Interviewer: The target is an MSP domain-containing protein from Paramecium, or one domain of it: MIATEQFDCLPIEEVSTMLGSIQMKEYPIFDVQKGVLTKKKVKYHNYDDEEIEIRFECEQSQYCTVNDKVVKIPPKGLDFLRIRILVPSNCQEHQISLTVDAHDKQTGLIKQKIIFKLNVVNP

The starting antibody Fv, numbered sequentially along each chain, is: VH: QVQLVQSGAEVKKPGSSVKVSCKASGYTSTDLVVSWVRQAPGQGLEYLGIILFGNGNTNYNEKFKGRVTITADKSTSTAYMELSSLRSEDTAVYYCARDGDDDDDDDSLFDVWGQGTMVTVSS VL: DVVMTQSPLSLPVTLGQPASISCRSSQSLLNSDGDEVLYWFQQRPGQSPRRLIYKASNRDSGVPDRFSGSGSGTDFTLKISRVEAEDVGVYYCMQTRSAPYTFGQGTKLEIK

Modelled complex:
Amino acid sequence: MIATEQFDCLPIEEVSTMLGSIQMKEYPIFDVQKGVLTKKKVKYHNYDDEEIEIRFECEQSQYCTVNDKVVKIPPKGLDFLRIRILVPSNCQEHQISLTVDAHDKQTGLIKQKIIFKLNVVNP
Amino acid sequence: QVQLVQSGAEVKKPGSSVKVSCKASGYTSTDLVVSWVRQAPGQGLEYLGIILFGNGNTNYNEKFKGRVTITADKSTSTAYMELSSLRSEDTAVYYCARDGDDDDDDDSLFDVWGQGTMVTVSS
Amino acid sequence: DVVMTQSPLSLPVTLGQPASISCRSSQSLLNSDGDEVLYWFQQRPGQSPRRLIYKASNRDSGVPDRFSGSGSGTDFTLKISRVEAEDVGVYYCMQTRSAPYTFGQGTKLEIK
Repeated sequence: MIATEQFDCLPIEEVSTMLGSIQMKEYPIFDVQKGVLTKKKVKYHNYDDEEIEIRFECEQSQYCTVNDKVVKIPPKGLDFLRIRILVPSNCQEHQISLTVDAHDKQTGLIKQKIIFKLNVVNP
Repeated sequence: QVQLVQSGAEVKKPGSSVKVSCKASGYTSTDLVVSWVRQAPGQGLEYLGIILFGNGNTNYNEKFKGRVTITADKSTSTAYMELSSLRSEDTAVYYCARDGDDDDDDDSLFDVWGQGTMVTVSS
Repeated sequence: DVVMTQSPLSLPVTLGQPASISCRSSQSLLNSDGDEVLYWFQQRPGQSPRRLIYKASNRDSGVPDRFSGSGSGTDFTLKISRVEAEDVGVYYCMQTRSAPYTFGQGTKLEIK
């Protein structure tokens, strides 16, 4: 595997489902090493004809951080969700699920939930 | 354009503590990641630990477990490293280094370093 | 901990001649993303370290093209094609495959 951002090239292969009006996107499992910072970015597409403003928030903030600034995306454009993952060396979990909420700043509603599954490996 | 500016040199007695600051200037994001590294006189580099400003999570080199504490203040873009129970062997230059922001698509790990803070431990 | 071994530890070089620094790790530095997570730093006398090479072979912006990194797995090399006076300093490799991050012992480059 030669790419550092393995999720940003294959948006149509994600599992996409609906929970009410919220789109759920799930990415394939990937390894994270305990105590090592793992950085990933994935494309976030604006399919609307107007600019959107997205604020990302990780529900499992003990394991990850995401973009701290609102992302403004032009009509039919794209930008990136950037996620930083640090799993503590003393973590006992073998798998962790992270959910990132994409909040539409204008409506105050969640537009998407983006799910990452982590295979937690030892050094 | 981004700089890490550290607090000034310290002279300490054995058994005391030191707290070194590392302020990011010219920076507009609060999702910083900062690592700490030290270098004893005439010696190589030794990793101490890392902090994610966004959630406050840390990971420490176990060699220093129990003696090193790394904290961050997002509002001032400042990281702190505190080393307790100082010994003469802790005499070193202490550096902070950032693991950048994600605006750059390239790897930003340790791409910017502070100027260093000399900590001298003598009786 | 992953042990990083540099050779040589002292490297006197004639101005304008090539230099080569070896870095070996006690385990593979290839991560699951396919990256060799090996980094090279230069520390000039009296200065903070400066990153030269990230992920084994990628030169940072502003680093002269006479510097190049190569290698994979456990064996890595930093090359300087023509040493200049400003290249005097200590060179360190570092791995981030496993915590804690660890550095090689350093290679002191001098002009003879």

What is the site like?

Designer: Its strands and loops combine hydrophobic Val36, Leu37 and Leu86 with basic Lys39, Lys40, Lys41, Arg82 and Arg84, plus acidic Asp68. All structures and binding effects here are predicted, not measured.

Interviewer: What does VL A99G do?

Designer: VL Ala99 rests against target Gly35. The mutant ranks far lower than the start, with no reliable pose. Losing the methyl group may remove packing and loosen the loop.

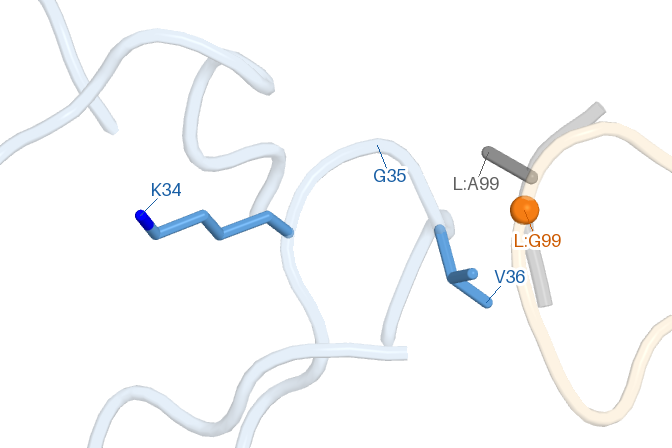
VL A99G beside target Lys34, Gly35 and Val36, with the old side chain gray, the new orange and the target blue. Throughout, dashed lines are the polar contacts of just the one model drawn; some don't hold up in repeat predictions, and the text doesn't count them.

Interviewer: And VH S29I, where serine hydrogen-bonds to target Asp68?

Designer: It is predicted to be tolerated, without a gain. Isoleucine makes no lasting contact, so that bond seems dispensable.

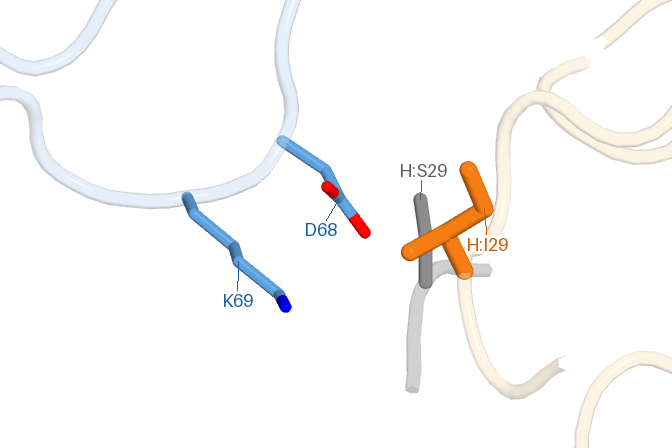
VH S29I near target Asp68 and Lys69.

Interviewer: VH I50Y enlarges a residue lying against target Leu37. What follows?

Designer: The rank barely moves. The pose changes, however, with tyrosine against target Lys43 and His45, hydrogen-bonding to the latter. It may not fit the original arrangement.

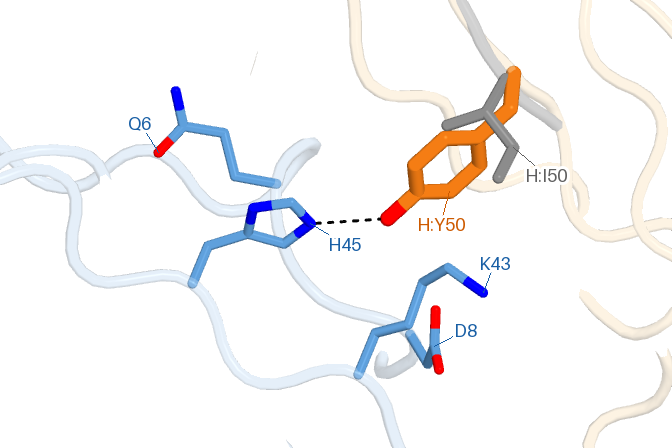
VH I50Y near target Lys43 and His45, with the old binder laid onto the new pose.

Interviewer: What about VH D31R with VL D33L/D35T?

Designer: VH Asp31 contacts target Asp68 and forms a salt bridge with Arg84, VL Asp33 pairs with target Lys40, and VL Asp35 has no stable partner. Predicted affinity decreases. The arginine packs against target Asn67 and Asp68, the leucine against Lys40, and the threonine stays free. Surrendering salt bridges at a basic site probably hurts, though no single replacement can be blamed.

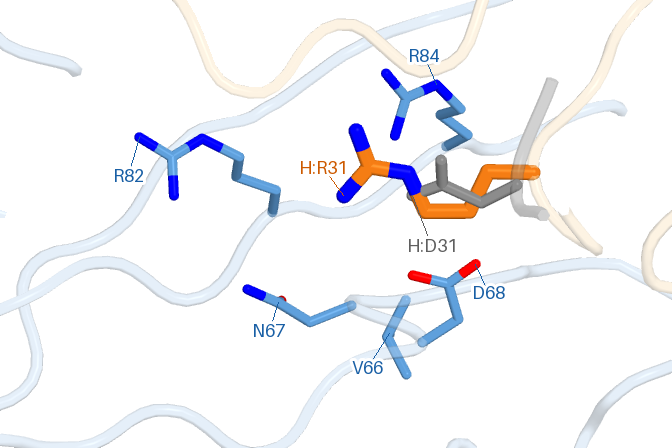
VH D31R near target Asn67, Asp68 and Arg84.

Interviewer: How does VH N59L fare?

Designer: VH Asn59 touches target Gly35 and Leu86 and hydrogen-bonds to Ser89. The replacement is predicted to be severely damaging, and no dependable pose emerges. Leucine is similar in size, so its inability to make those bonds is the likely cause.

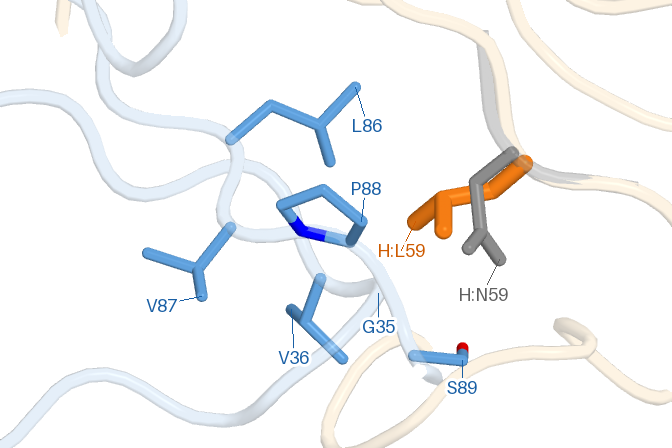
VH N59L laid onto the earlier pose, near target Gly35, Leu86 and Ser89.

Interviewer: And VH T58A with VL D33N/A99T?

Designer: VH Thr58 grazes target Leu86, while VL Asp33 and Ala99 meet target Lys40 and Gly35. Predicted affinity is about unchanged. The new alanine has no steady contact, asparagine hydrogen-bonds to target Asp8 and Lys40, and threonine still packs against Gly35. The VL replacements plausibly preserve enough of the old roles.

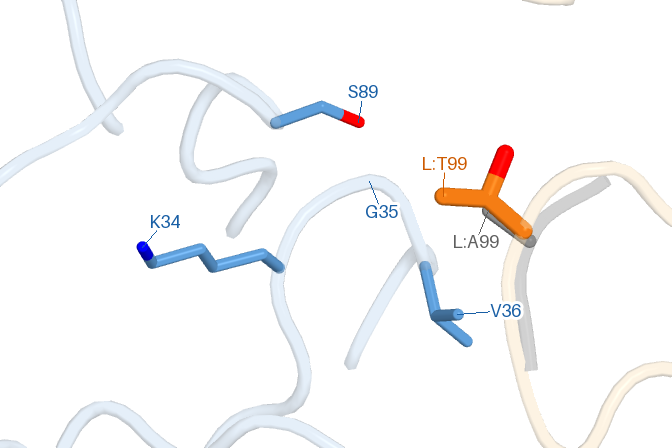
VL A99T near target Gly35 and Ser89.

Interviewer: What of VH V33Q, where valine sits against target Leu37 and Arg84?

Designer: It is predicted to bind worse, so the start remains the current lead. The pose is uncertain, but a longer, polar side chain may suit target Leu37 poorly.

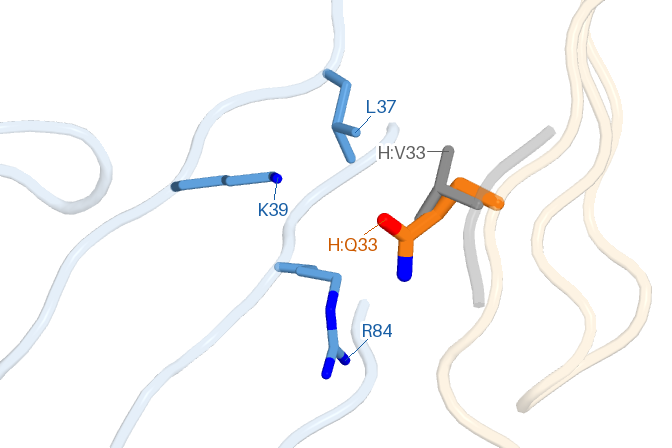
VH V33Q near target Leu37, Lys39 and Arg84.

Interviewer: And VL G34V, at a glycine with no steady contact?

Designer: Predicted affinity increases greatly, and this becomes the current lead. Valine packs against target Met1, while VH Asp101 and Asp103 gain salt bridges to target Arg84 and Arg82, though some other contacts lapse. Added packing and a less flexible loop may settle the Fv against the basic residues.

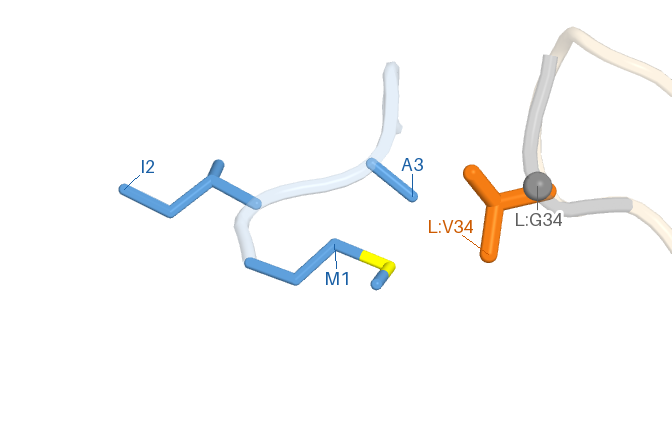
VL G34V near target Met1, Ile2 and Ala3.

Interviewer: On that lead, what does VH T28V do?

Designer: VH Thr28 now only brushes target Lys69. The mutant ranks far lower. Valine finds no partner, and bonds from VH Asp31 to target Asp68 and VH Asp103 to target Arg82 disappear. The hydroxyl may help position the loop, but its faint contact doesn't explain so large a drop.

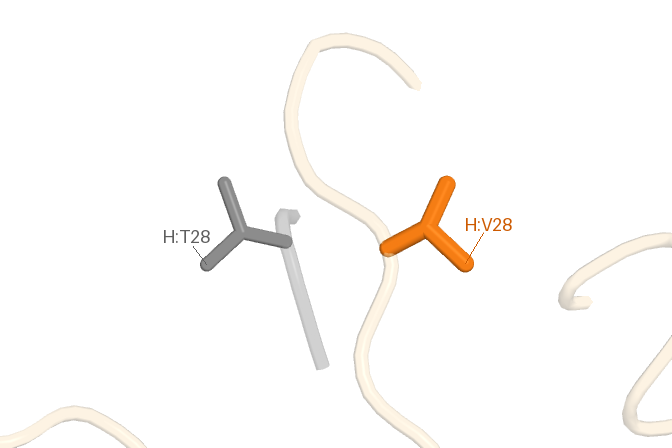
VH T28V, with the old binder laid onto the new pose and no target residue close enough to draw.

Interviewer: What about VH D99G/D104T with VL Y101F?

Designer: VH Asp99 touches target Leu37 and pairs with Lys39, while VH Asp104 is unengaged. VL Tyr101 lies against target Val36 and hydrogen-bonds to the Leu37 backbone. The modelled interface deteriorates sharply, leaving no trustworthy pose. Losing the salt bridge, the hydroxyl or both could be responsible.

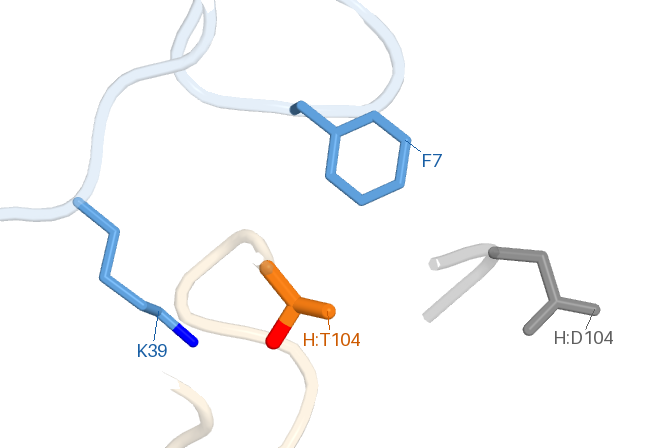
VH D104T laid onto the earlier pose, near target Phe7 and Lys39.

Interviewer: And VH L52D with VL K55R/R97K?

Designer: VH Leu52 packs against target Leu37 and Leu86, VL Lys55 has no steady contact, and VL Arg97 hydrogen-bonds to target Gln33. This mutant ranks lower. Aspartate bonds to target Thr65 and Arg84, the new arginine stays free, and the new lysine skims target Gln33 and Val36. The added polar bonds may not repay the lost hydrophobic packing and hydrogen bonds.

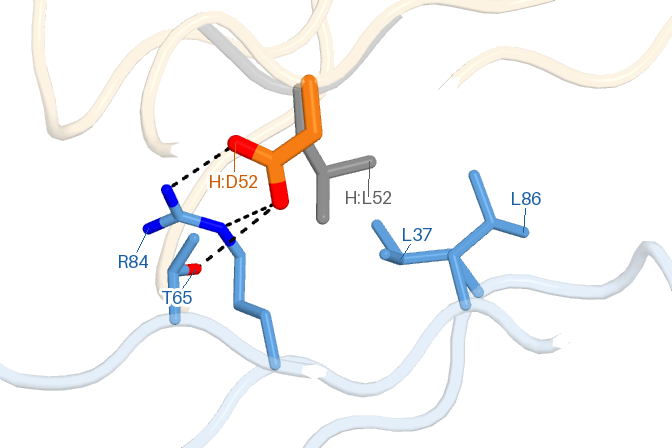
VH L52D among target Leu37, Thr65, Arg84 and Leu86.

Interviewer: How about VH N57V, where asparagine hydrogen-bonds to the backbone of target Gln62 and Leu86?

Designer: It is predicted to be advantageous and joins VL G34V in the current lead. Valine packs against target Gln62, Leu86 and Pro88, and VH Asn59 regains a bond to the target Ser89 backbone. This partly hydrophobic spot may be a poor home for an amide.

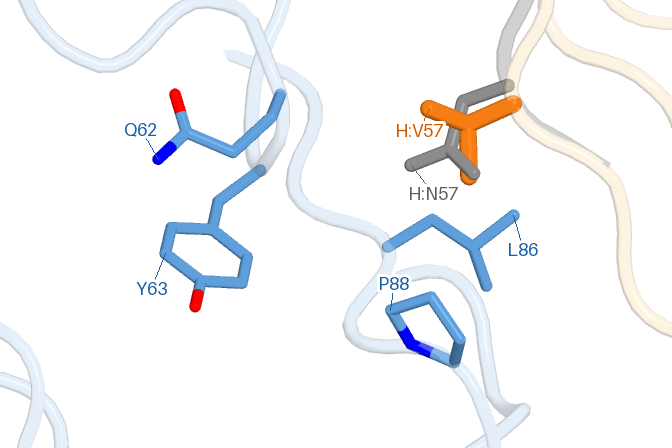
VH N57V near target Gln62, Leu86 and Pro88.

Interviewer: What happens with VH S29D, at the serine bonded to target Asp68?

Designer: It ranks about level and isn't kept. Aspartate only grazes target Asp68 and Lys69, again suggesting that the serine's bond matters little.

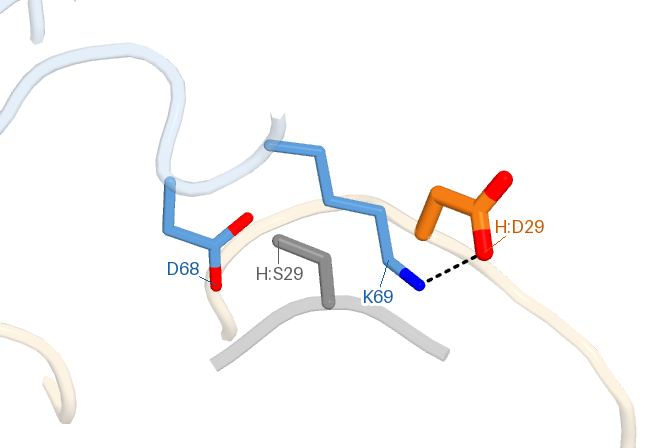
VH S29D near target Asp68 and Lys69.

Interviewer: And VH T30I/S108T with VL Y101I?

Designer: VH Thr30 hydrogen-bonds to target Asp68, VH Ser108 brushes target Lys39, and VL Tyr101 holds target Val36 and Leu37. Predicted affinity decreases steeply. VH Ile30 keeps its backbone bond but trades the side-chain bond for packing, VH Thr108 still brushes the lysine, and VL Ile101 loses contact. The tyrosine is a plausible culprit, but is never replaced alone.

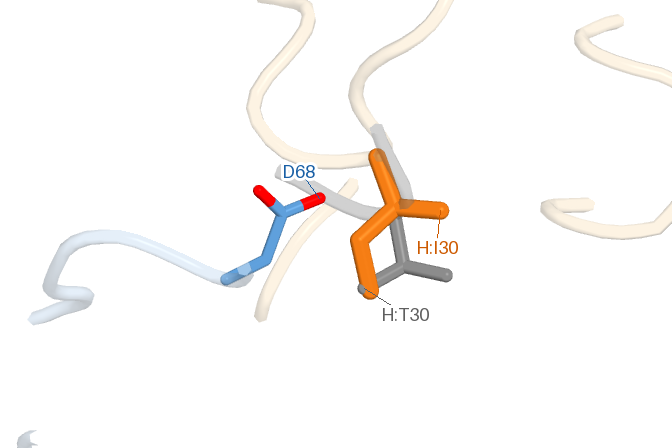
VH T30I beside target Asp68.

Interviewer: What does VH L32P/V57G/D106Y do?

Designer: Of these, only VH Val57 has steady contacts, with target Gln62, Leu86 and Pro88. The modelled interface improves, making this the current lead. Glycine scarcely reaches target Leu86, and proline and tyrosine have no stable partners. Elsewhere, VH Thr30 and Ile50 gain packing against target Arg84 and Leu37, while VH Asp31 loses its salt bridge. Altered loop shapes may be responsible, with no replacement separately credited. The valine's packing appears unnecessary here.

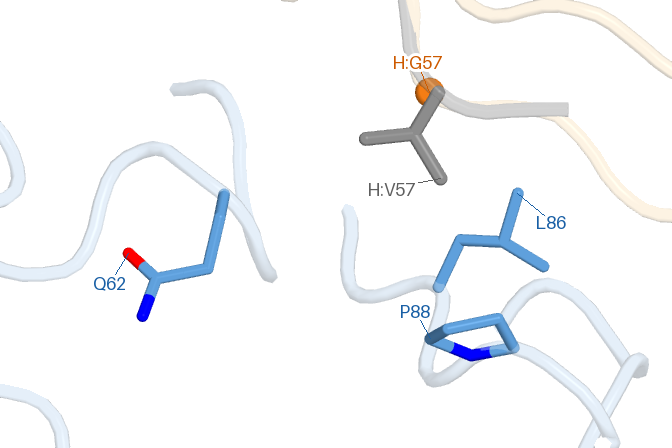
VH V57G near target Gln62, Leu86 and Pro88.

Interviewer: And VH D99S, at the aspartate meeting target Leu37 and Lys39?

Designer: It is predicted to bind far worse. Serine holds neither contact, and VH Gly100 loses its backbone bond to target Lys39. Like glycine, serine presumably lacks the necessary reach and charge.

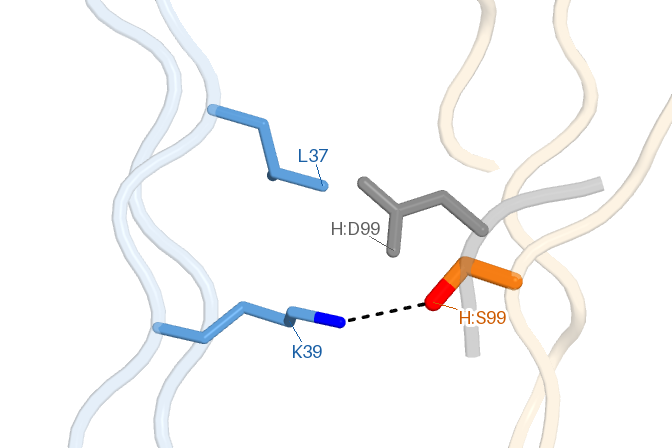
VH D99S near target Leu37 and Lys39.

Interviewer: Which design ranks highest overall?

Designer: The one carrying VH L32P/N57G/D106Y and VL G34V, predicted to bind far better than the start, with a confidently modelled interface: VH: QVQLVQSGAEVKKPGSSVKVSCKASGYTSTDPVVSWVRQAPGQGLEYLGIILFGNGGTNYNEKFKGRVTITADKSTSTAYMELSSLRSEDTAVYYCARDGDDDDDYDSLFDVWGQGTMVTVSS VL: DVVMTQSPLSLPVTLGQPASISCRSSQSLLNSDVDEVLYWFQQRPGQSPRRLIYKASNRDSGVPDRFSGSGSGTDFTLKISRVEAEDVGVYYCMQTRSAPYTFGQGTKLEIK

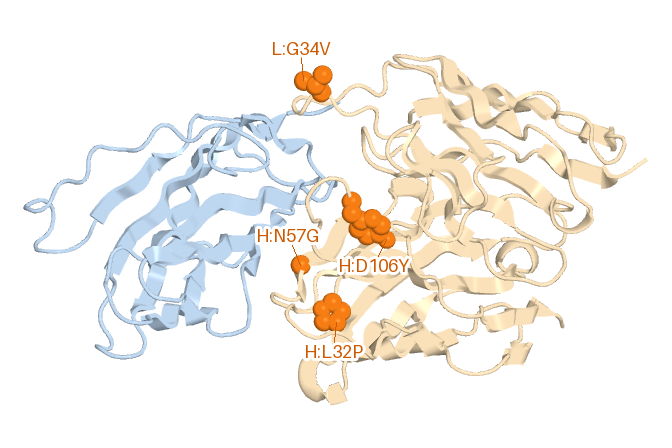
The final complex, with the target pale blue, the binder pale orange and side chains differing from the start as orange spheres.

Interviewer: So what does this target want from a binder?

Designer: The predictions favor an acidic VH CDR3 facing target Lys39, Lys41, Arg82 and Arg84, with VH Asp99 the best-supported contributor. They favor valine at VL 34, threonine at VH 28, asparagine at VH 59 for target Ser89, and a small side chain at VL 99 against target Gly35. Around target Leu37 they prefer hydrophobic VH Val33 and, judging only from combined replacements, VH Leu52 and VL Tyr101. VH 29 is permissive, and VH 57 needs no amide. They argue against glycine at VL 34 or 99, polar replacements at VH 33 or probably 52, and purely hydrophobic look-alikes at VH 28 or 59.